Biochemist: The target is a ribonuclease H-like protein from the spider Stegodyphus dumicola, and the starting binder is a 67-residue minibinder.
Target sequence: MSQDLRVRDTGGANTISIFTDGSKINEEAGCAFISHYHDKVLETWKGYLGLNRSVFQAEAVALRQAITAAMKFVDQEVCIFSDSQSAIFALRDPFHPSPIIADIQCLLKENAHDCNIQILWIKAHVGHRGNEDADTLAKEAAKNIGAQDVQIPLPKSYLKRVCRIKSQQQWQEERGMGLYIARP
Starting binder sequence: MSDLFDNSALILQIANGRLTALAFDDAVVRVLSYTREELEAMRRRGEKPPGFSDEDLRRAFRLFEEQ

The predicted pose of the binder on its target:
């Protein structure tokens, strides 16, 4: 078993490091990334997803945006860090139902030979400054502070719940009014 | 360290004699791209792409043959 501590422990002497995170505050979702080179911030990005989007969607959008940003670096190693096991595990499933995961897989499929990208899972709350900065930016993004609007569809689970509630309300109104209207 | 992944690969595409894949190893996802010729040379040397199982490699060559 070979262990390469420099690959694991570094944003790299010549490596660009991109930390991603997603957050949800008061039912509003936001996401962000922050990139570093030689321990200096290169770029930050904040995306506001809005009401009733999931944390998974926020984390996946942050990954998609980070991967897109990484592809502009030719002949440069880019390490993208995420603390989301669920988003990273989703990349293993070629039939994953999320269109955001499908977008990521498509981006990587189309550009793999032109890029040098690794995606690394990191444990939250272990003192990585970049991960803490990304968390702060994602929380700002969820409050729509200096964030770009990101158009993403409502999650399937939310839509199912709304449809069920509307059906229940309609049935209750029909019974409460004494009406018997058959639905086809 | 967490055993997030057992060495495995997801083949995203085989097109124009080139395989693209994601390799999952420990806590790392690597983006990989190889021509058929590169994979054949690796196999002759007794080597595999990082994170590929023997089954992943057999599947890759089977998919090339289906092109």
């Amino acid at each position: 078993m070979s262990q390469d501590l420099r690959v694991r422990d570094t944003g790299g002497a010549n490596t660009i490091s991109i930390f991603t995170d997603g957050s949800k505050i008061n039912e509003e979702a936001g996401c962000a990334f922050i990139s570093h080179y030689h321990d200096k911030v290169l770029e930050t990005w904040k995306g506001y997803l809005g009401l009733n989007r999931s944390v998974f969607q926020a984390e996946a959008v942050a990954l998609r945006q980070a991967i897109t940003a990484a592809m502009k670096f030719v002949d440069q190693e880019v390490c993208i860090f995420s603390d989301s096991q669920s988003a990273i595990f989703a990349l293993r499933d070629p039939f994953h139902p999320s269109p955001i995961i499908a977008d990521i897989q498509c981006l990587l499929k189309e550009n793999a030979h032109d890029c040098n990208i690794q995606i690394l899972w990191i444990k939250a709350h272990v003192g990585h400054r970049g991960n803490e900065d990304a968390d702060t930016l994602a929380k700002e993004a969820a409050k729509n502070i200096g964030a770009q609007d990101v158009q993403i569809p409502l999650p399937k689970s939310y839509l199912k719940r709304v449809c069920r509630i509307k059906s229940q309300q309609q049935w209750q109104e029909e019974r409460g009014m004494g009406l018997y209207i058959a639905r086809p | 360290m967490s055993d997030l992944f057992d060495n495995s690969a997801l083949i995203l595409q085989i097109a124009n004699g080139r395989l693209t894949a994601l390799a999952f190893d420990d806590a790392v996802v690597r983006v990989l791209s190889y021509t058929r010729e590169e994979l054949e040379a690796m196999r002759r040397r007794g080597e595999k792409p990082p994170g590929f199982s023997d089954e992943d490699l057999r599947r890759a060559f089977r998919l090339f043959e289906e092109q």
All structures here, and all changes in binding, are computed predictions, not measurements. The first step makes two substitutions in the binder, T20D in strand 2 and V29F in strand 3. How does the pair fare?

Structural biologist: It is predicted to bind far worse, so the starting design stays the template. There, the binder's T20 rests against the target's A112, and V29 pairs backbone to backbone with the target's I119 while its side chain touches the same residue. With both substitutions, the model no longer settles on a reliable way of docking. Phenylalanine's extra bulk beside I119 may be hard to fit, but the two changes can't be separated.

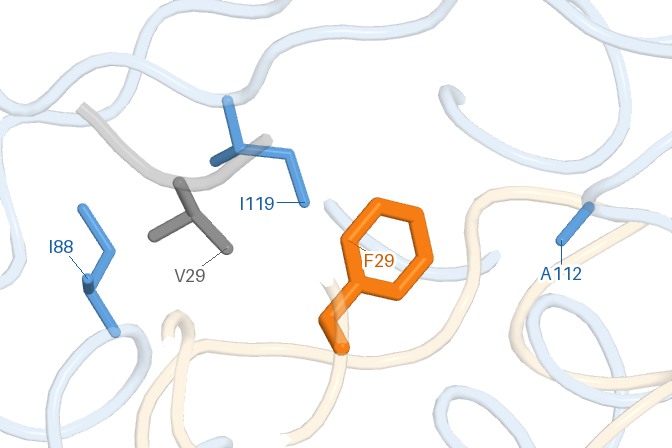
The V29F substitution laid onto the template's pose, with the old side chain in gray, the new one in orange and the target's I88, A112 and I119 in blue. Throughout, dashed lines are the polar contacts of just the one model drawn; some don't hold up in repeat predictions, and the text doesn't count them.

Biochemist: Next is a single substitution, S8E, in the loop before strand 1. What does it do?

Structural biologist: It is predicted to be advantageous, and E8 enters the template. The binder's S8 has only a marginal contact with the target's R92, whereas E8 forms a salt bridge with it. Opposite charges attract, which probably accounts for much of the gain. Elsewhere, the binder's T20 now touches the target's K109, and R30 hydrogen-bonds to the target's Q118.

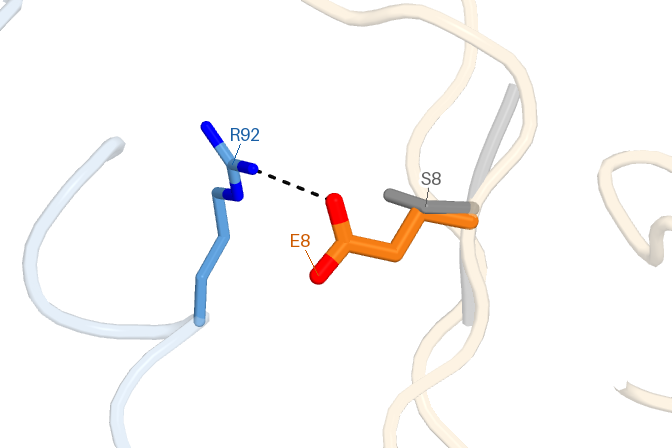
The S8E substitution beside the target's R92.

Biochemist: The following step combines three: L12F in strand 1, with L32F and S33A in strand 3. Does the new template accept them?

Structural biologist: No, the trio is predicted to be severely damaging, and the template is unchanged. The binder's L12 lies against the target's L108 and K109, S33 touches A112 and H113, and L32 only grazes A112. None of these contacts can be relied on in the variant, because its docking is uncertain. Two larger side chains and one smaller one may upset the fit, though nothing here shows which matters most.

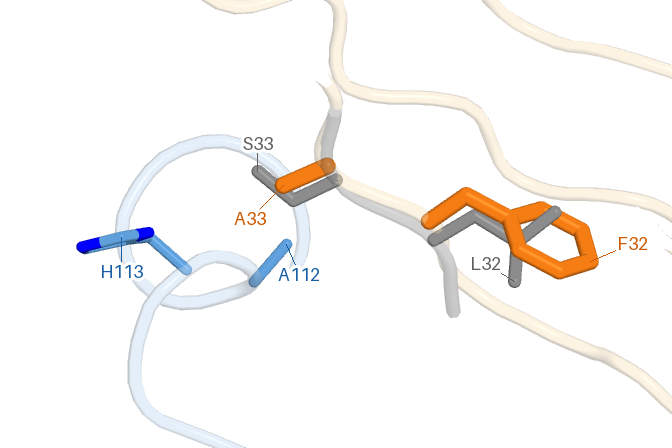
The S33A and L32F substitutions laid onto the template's pose, near the target's A112 and H113.

Biochemist: Then position 8 again, with E8D. Does the shorter acid change anything?

Structural biologist: It is predicted to be tolerated, with binding about the same, so the template keeps E8. Either acid makes a salt bridge with the target's R92. The negative charge seems to matter more here than the length of the side chain.

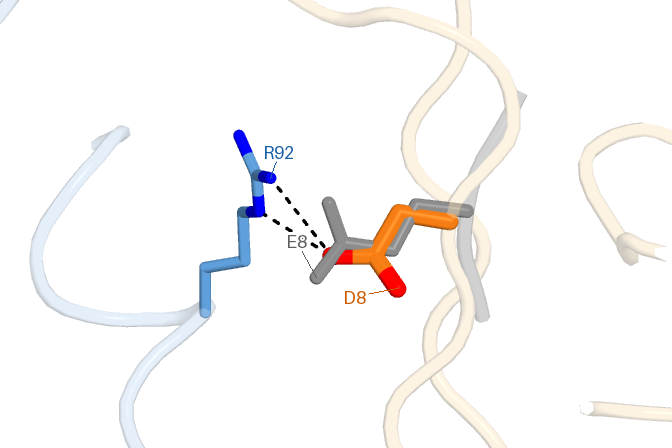
The E8D substitution beside the target's R92.

Biochemist: Two loop positions change in the next step, L4I near the start of the chain and A27L just before strand 3. What is the prediction?

Structural biologist: Far worse binding, so neither is carried forward. In the template, the binder's L4 touches the target's Q85, F89 and W121, while A27 sits against W121 and shares a backbone-to-backbone hydrogen bond with it. The variant has no dependable pose. Leucine is larger than alanine and may crowd W121, but L4I could also contribute.

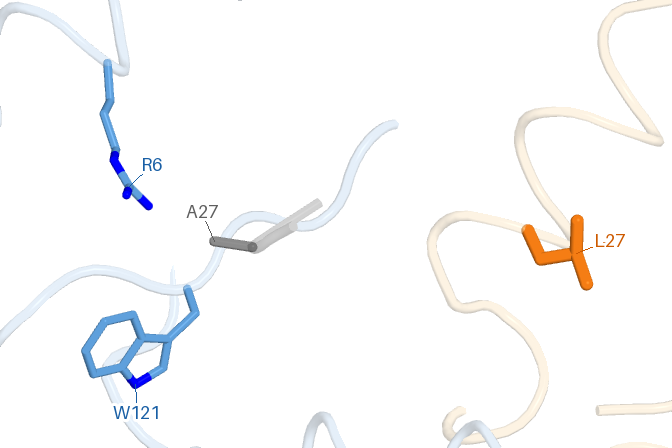
The A27L substitution laid onto the template's pose, near the target's R6 and W121.

Biochemist: What about F5V in the loop, L10I in strand 1 and F24N in strand 2, all made together?

Structural biologist: They are expected to hurt badly, and the template stands. The binder's F5 covers the target's I88, F89 and R92, L10 meets R92 and P94, and F24 lies on L91 and R92. Once all three change, the docking can't be trusted. Losing two aromatic rings from a largely greasy patch is a plausible reason, with the share of each substitution unknown.

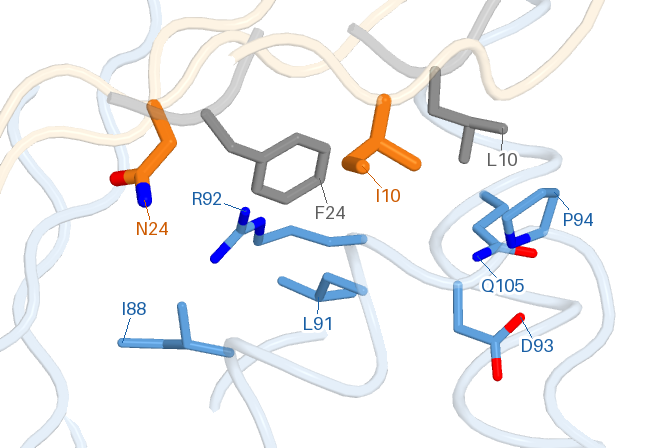
The L10I and F24N substitutions near the target's I88, L91, R92, D93, P94 and Q105.

Biochemist: Position 10 returns in the next step as L10N, paired with R30Y in strand 3. How do they do?

Structural biologist: The pair is predicted to bind better, and both substitutions join the template. The side chain of N10 hydrogen-bonds to the backbone of the target's L91 and still touches P94, though the contact with R92 goes. Y30 gives up arginine's hydrogen bond to the target's Q118 but stays against that residue. The binder's L4 and F5 also lose some contacts, so the gain isn't uniform. The new polar bond at position 10 may help, but R30Y could share the credit.

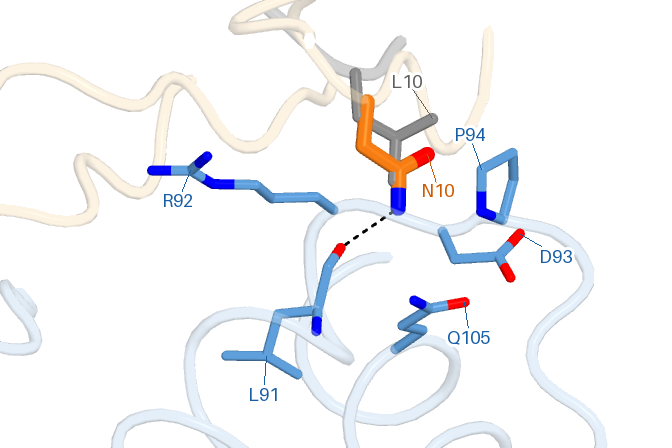
The L10N substitution near the target's L91, R92, D93, P94 and Q105.

Biochemist: Now V28R in strand 3 with M42L in helix 1. Better, worse or neither?

Structural biologist: Neither: binding is predicted to be about the same, and the template keeps V28 and M42. The binder's R28 still touches the target's L120, as V28 does, and adds a hydrogen bond to Q118. Position 42 has no steady contact with the target either way. Arginine's long side chain can evidently be modelled here, but its extra bond brings no overall gain in this pairing.

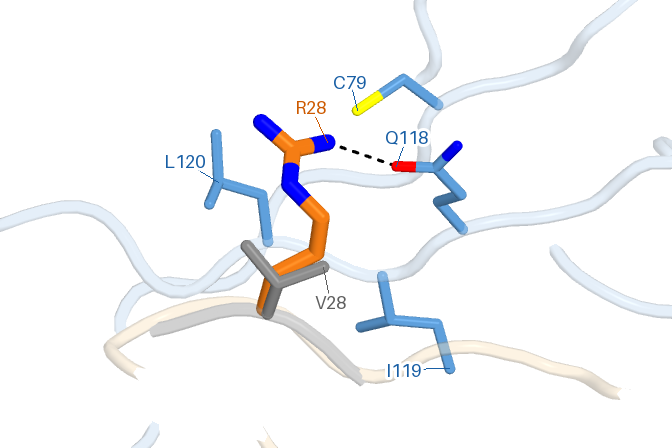
The V28R substitution near the target's C79, Q118, I119 and L120.

Biochemist: The next step has N10T in strand 1 and L22F in strand 2. Does threonine do asparagine's job?

Structural biologist: The pair is predicted to bind far worse, so N10 and L22 remain. In the template, N10 bonds to the backbone of the target's L91, and L22 rests on L108. Neither contact is secure in the variant. Threonine is shorter than asparagine and may not reach as well, while phenylalanine may be too large for leucine's place. The two effects can't be told apart.

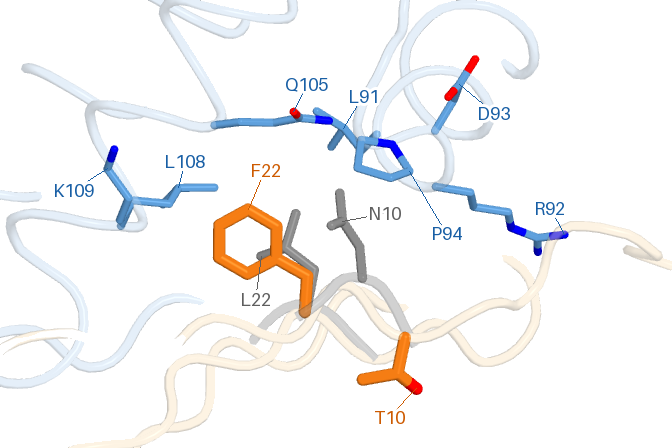
The N10T and L22F substitutions laid onto the template's pose, near the target's L91, R92, D93, P94, Q105, L108 and K109.

Biochemist: L4P comes next, alone, in the first loop. What happens?

Structural biologist: It is predicted to be very damaging, and L4 stays. The contacts don't explain this, since L4 has had no steady contact with the target since L10N and R30Y came in. Proline is rigid, so it may disturb the loop itself, but that is only a guess.

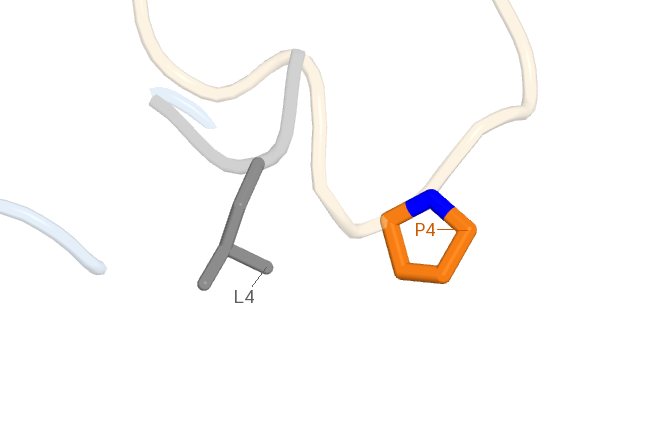
The L4P substitution laid onto the template's pose, where no target residue is close enough to be drawn.

Biochemist: And if L4P is made together with D25K in strand 2 and V28R in strand 3?

Structural biologist: This trio is predicted to bind better, and all three substitutions enter the template. The backbone of P4 now hydrogen-bonds to the target's R92, and R28 again bonds to Q118 while touching L120. K25 has no steady contact with the target. L4P alone fared badly on the same template, and V28R with M42L was neutral, so the benefit seems to depend on the combination. The contacts don't show why.

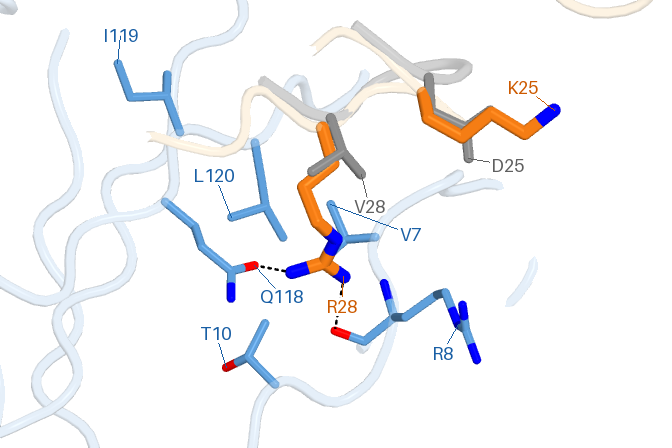
The V28R and D25K substitutions near the target's V7, R8, T10, Q118, I119 and L120.

Biochemist: Another three follow: Q13G in strand 1, A23V in strand 2 and M42L in helix 1. Are they accepted?

Structural biologist: They are predicted to bind worse, so the template doesn't change. The binder's Q13 lies against the target's K109, and glycine, having no side chain, keeps only a trace of that contact. Contacts from the binder's N7 to R92, V31 to I117 and S33 to A112 are lost too. New ones to the target's L5 and E110 evidently don't make up for them. Which substitution does the harm is unclear from this step.

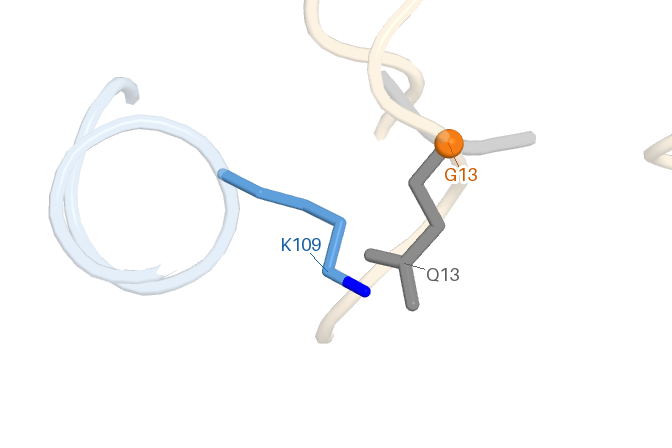
The Q13G substitution near the target's K109.

Biochemist: A23V is then made by itself. Is valine acceptable there?

Structural biologist: It is predicted to be highly damaging, so A23 stays. Neither side chain has a steady contact with the target, yet the interface changes elsewhere. The binder's N7 loses R92, and N10 loses P94 and swaps its bond from the backbone of L91 to that of R92. Valine's added bulk may shift the strand slightly, though the contacts can't confirm it.

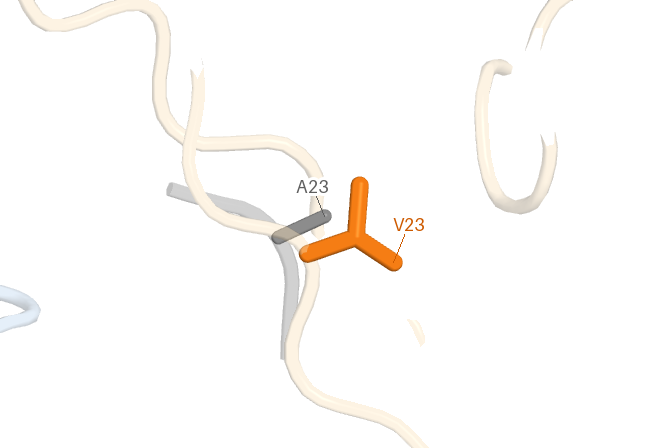
The A23V substitution, where no target residue is close enough to be drawn.

Biochemist: How about N7R in the loop with N10Q in strand 1?

Structural biologist: Binding is predicted to be far worse, and both asparagines are kept. R7 puts a positive charge close to the target's R92, where like charges should repel. Q10 still touches P94 but loses the bond to the backbone of L91 and the contact with R92. Either change could hurt, and their shares are unknown.

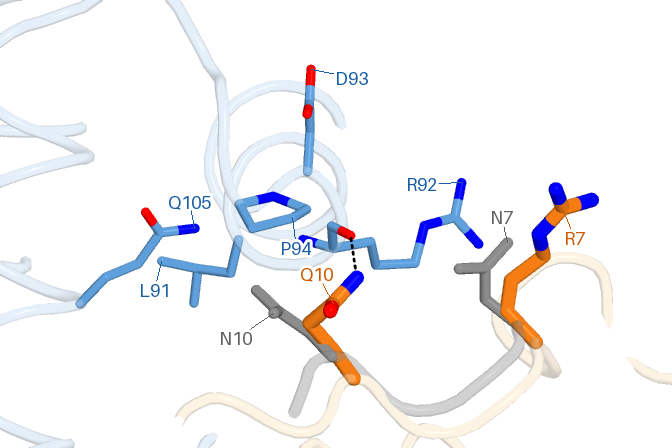
The N10Q and N7R substitutions near the target's L91, R92, D93, P94 and Q105.

Biochemist: The next step joins T20A and A23V in strand 2 with D56Q in helix 2. What is expected?

Structural biologist: Much weaker binding, so the template holds. The whole pose shifts. A20 still touches the target's K109, as T20 does, and position 56 has no steady contact before or after. The binder's N7 and N10 again lose their contacts with R92, L91 and P94. A23V is harmful by itself, so it is the likeliest contributor, but the other two aren't cleared.

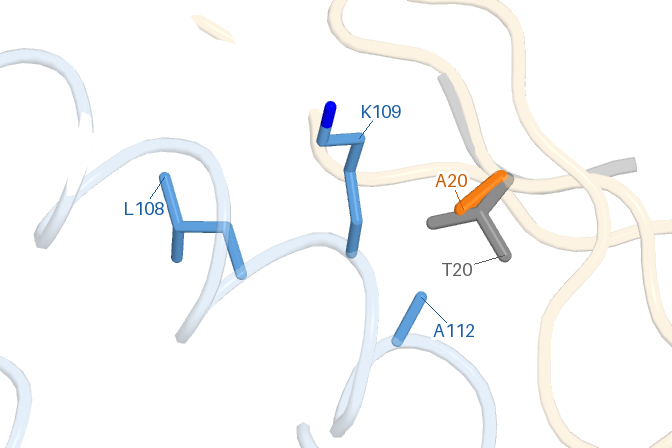
The T20A substitution near the target's L108, K109 and A112.

Biochemist: Which design is the overall best, then?

Structural biologist: It is the template carrying L4P, S8E, L10N, D25K, V28R and R30Y, predicted to bind far better than the start.
Final binder sequence: MSDPFDNEANILQIANGRLTALAFKDARVYVLSYTREELEAMRRRGEKPPGFSDEDLRRAFRLFEEQ

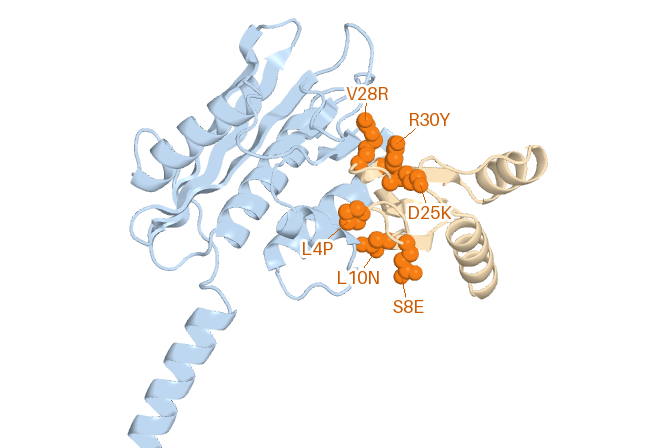
The whole final complex, with the target in pale blue, the binder in pale orange and the side chains that differ from the start as orange spheres.

Biochemist: What does this target want from a binder?

Structural biologist: The predictions favor an acid at binder position 8, glutamate or aspartate, to meet the target's R92. A positive charge at position 7 looks unwise beside that same arginine, although N7R was tried only with N10Q. At position 10, asparagine suits the backbone of L91. Isoleucine, threonine and glutamine all appear in failed combinations.

Biochemist: And the greasy contacts?

Structural biologist: Keep F5 and F24 over the patch around the target's I88, F89, L91 and R92, and L12 and L22 against L108. Changes at these positions came only in damaging groups, so the case for each is suggestive. In strand 3, V29 pairs with I119 and V31 covers L108, A112 and I117, while A27 pairs with W121. Avoid adding bulk at 27 or 29, with the same caution. Position 28 accepts valine or arginine.

Biochemist: What about positions away from the target?

Structural biologist: They still count. A23 should stay small, since valine is predicted to hurt even alone. Proline at position 4 is favored only alongside K25 and R28, so it shouldn't be borrowed by itself.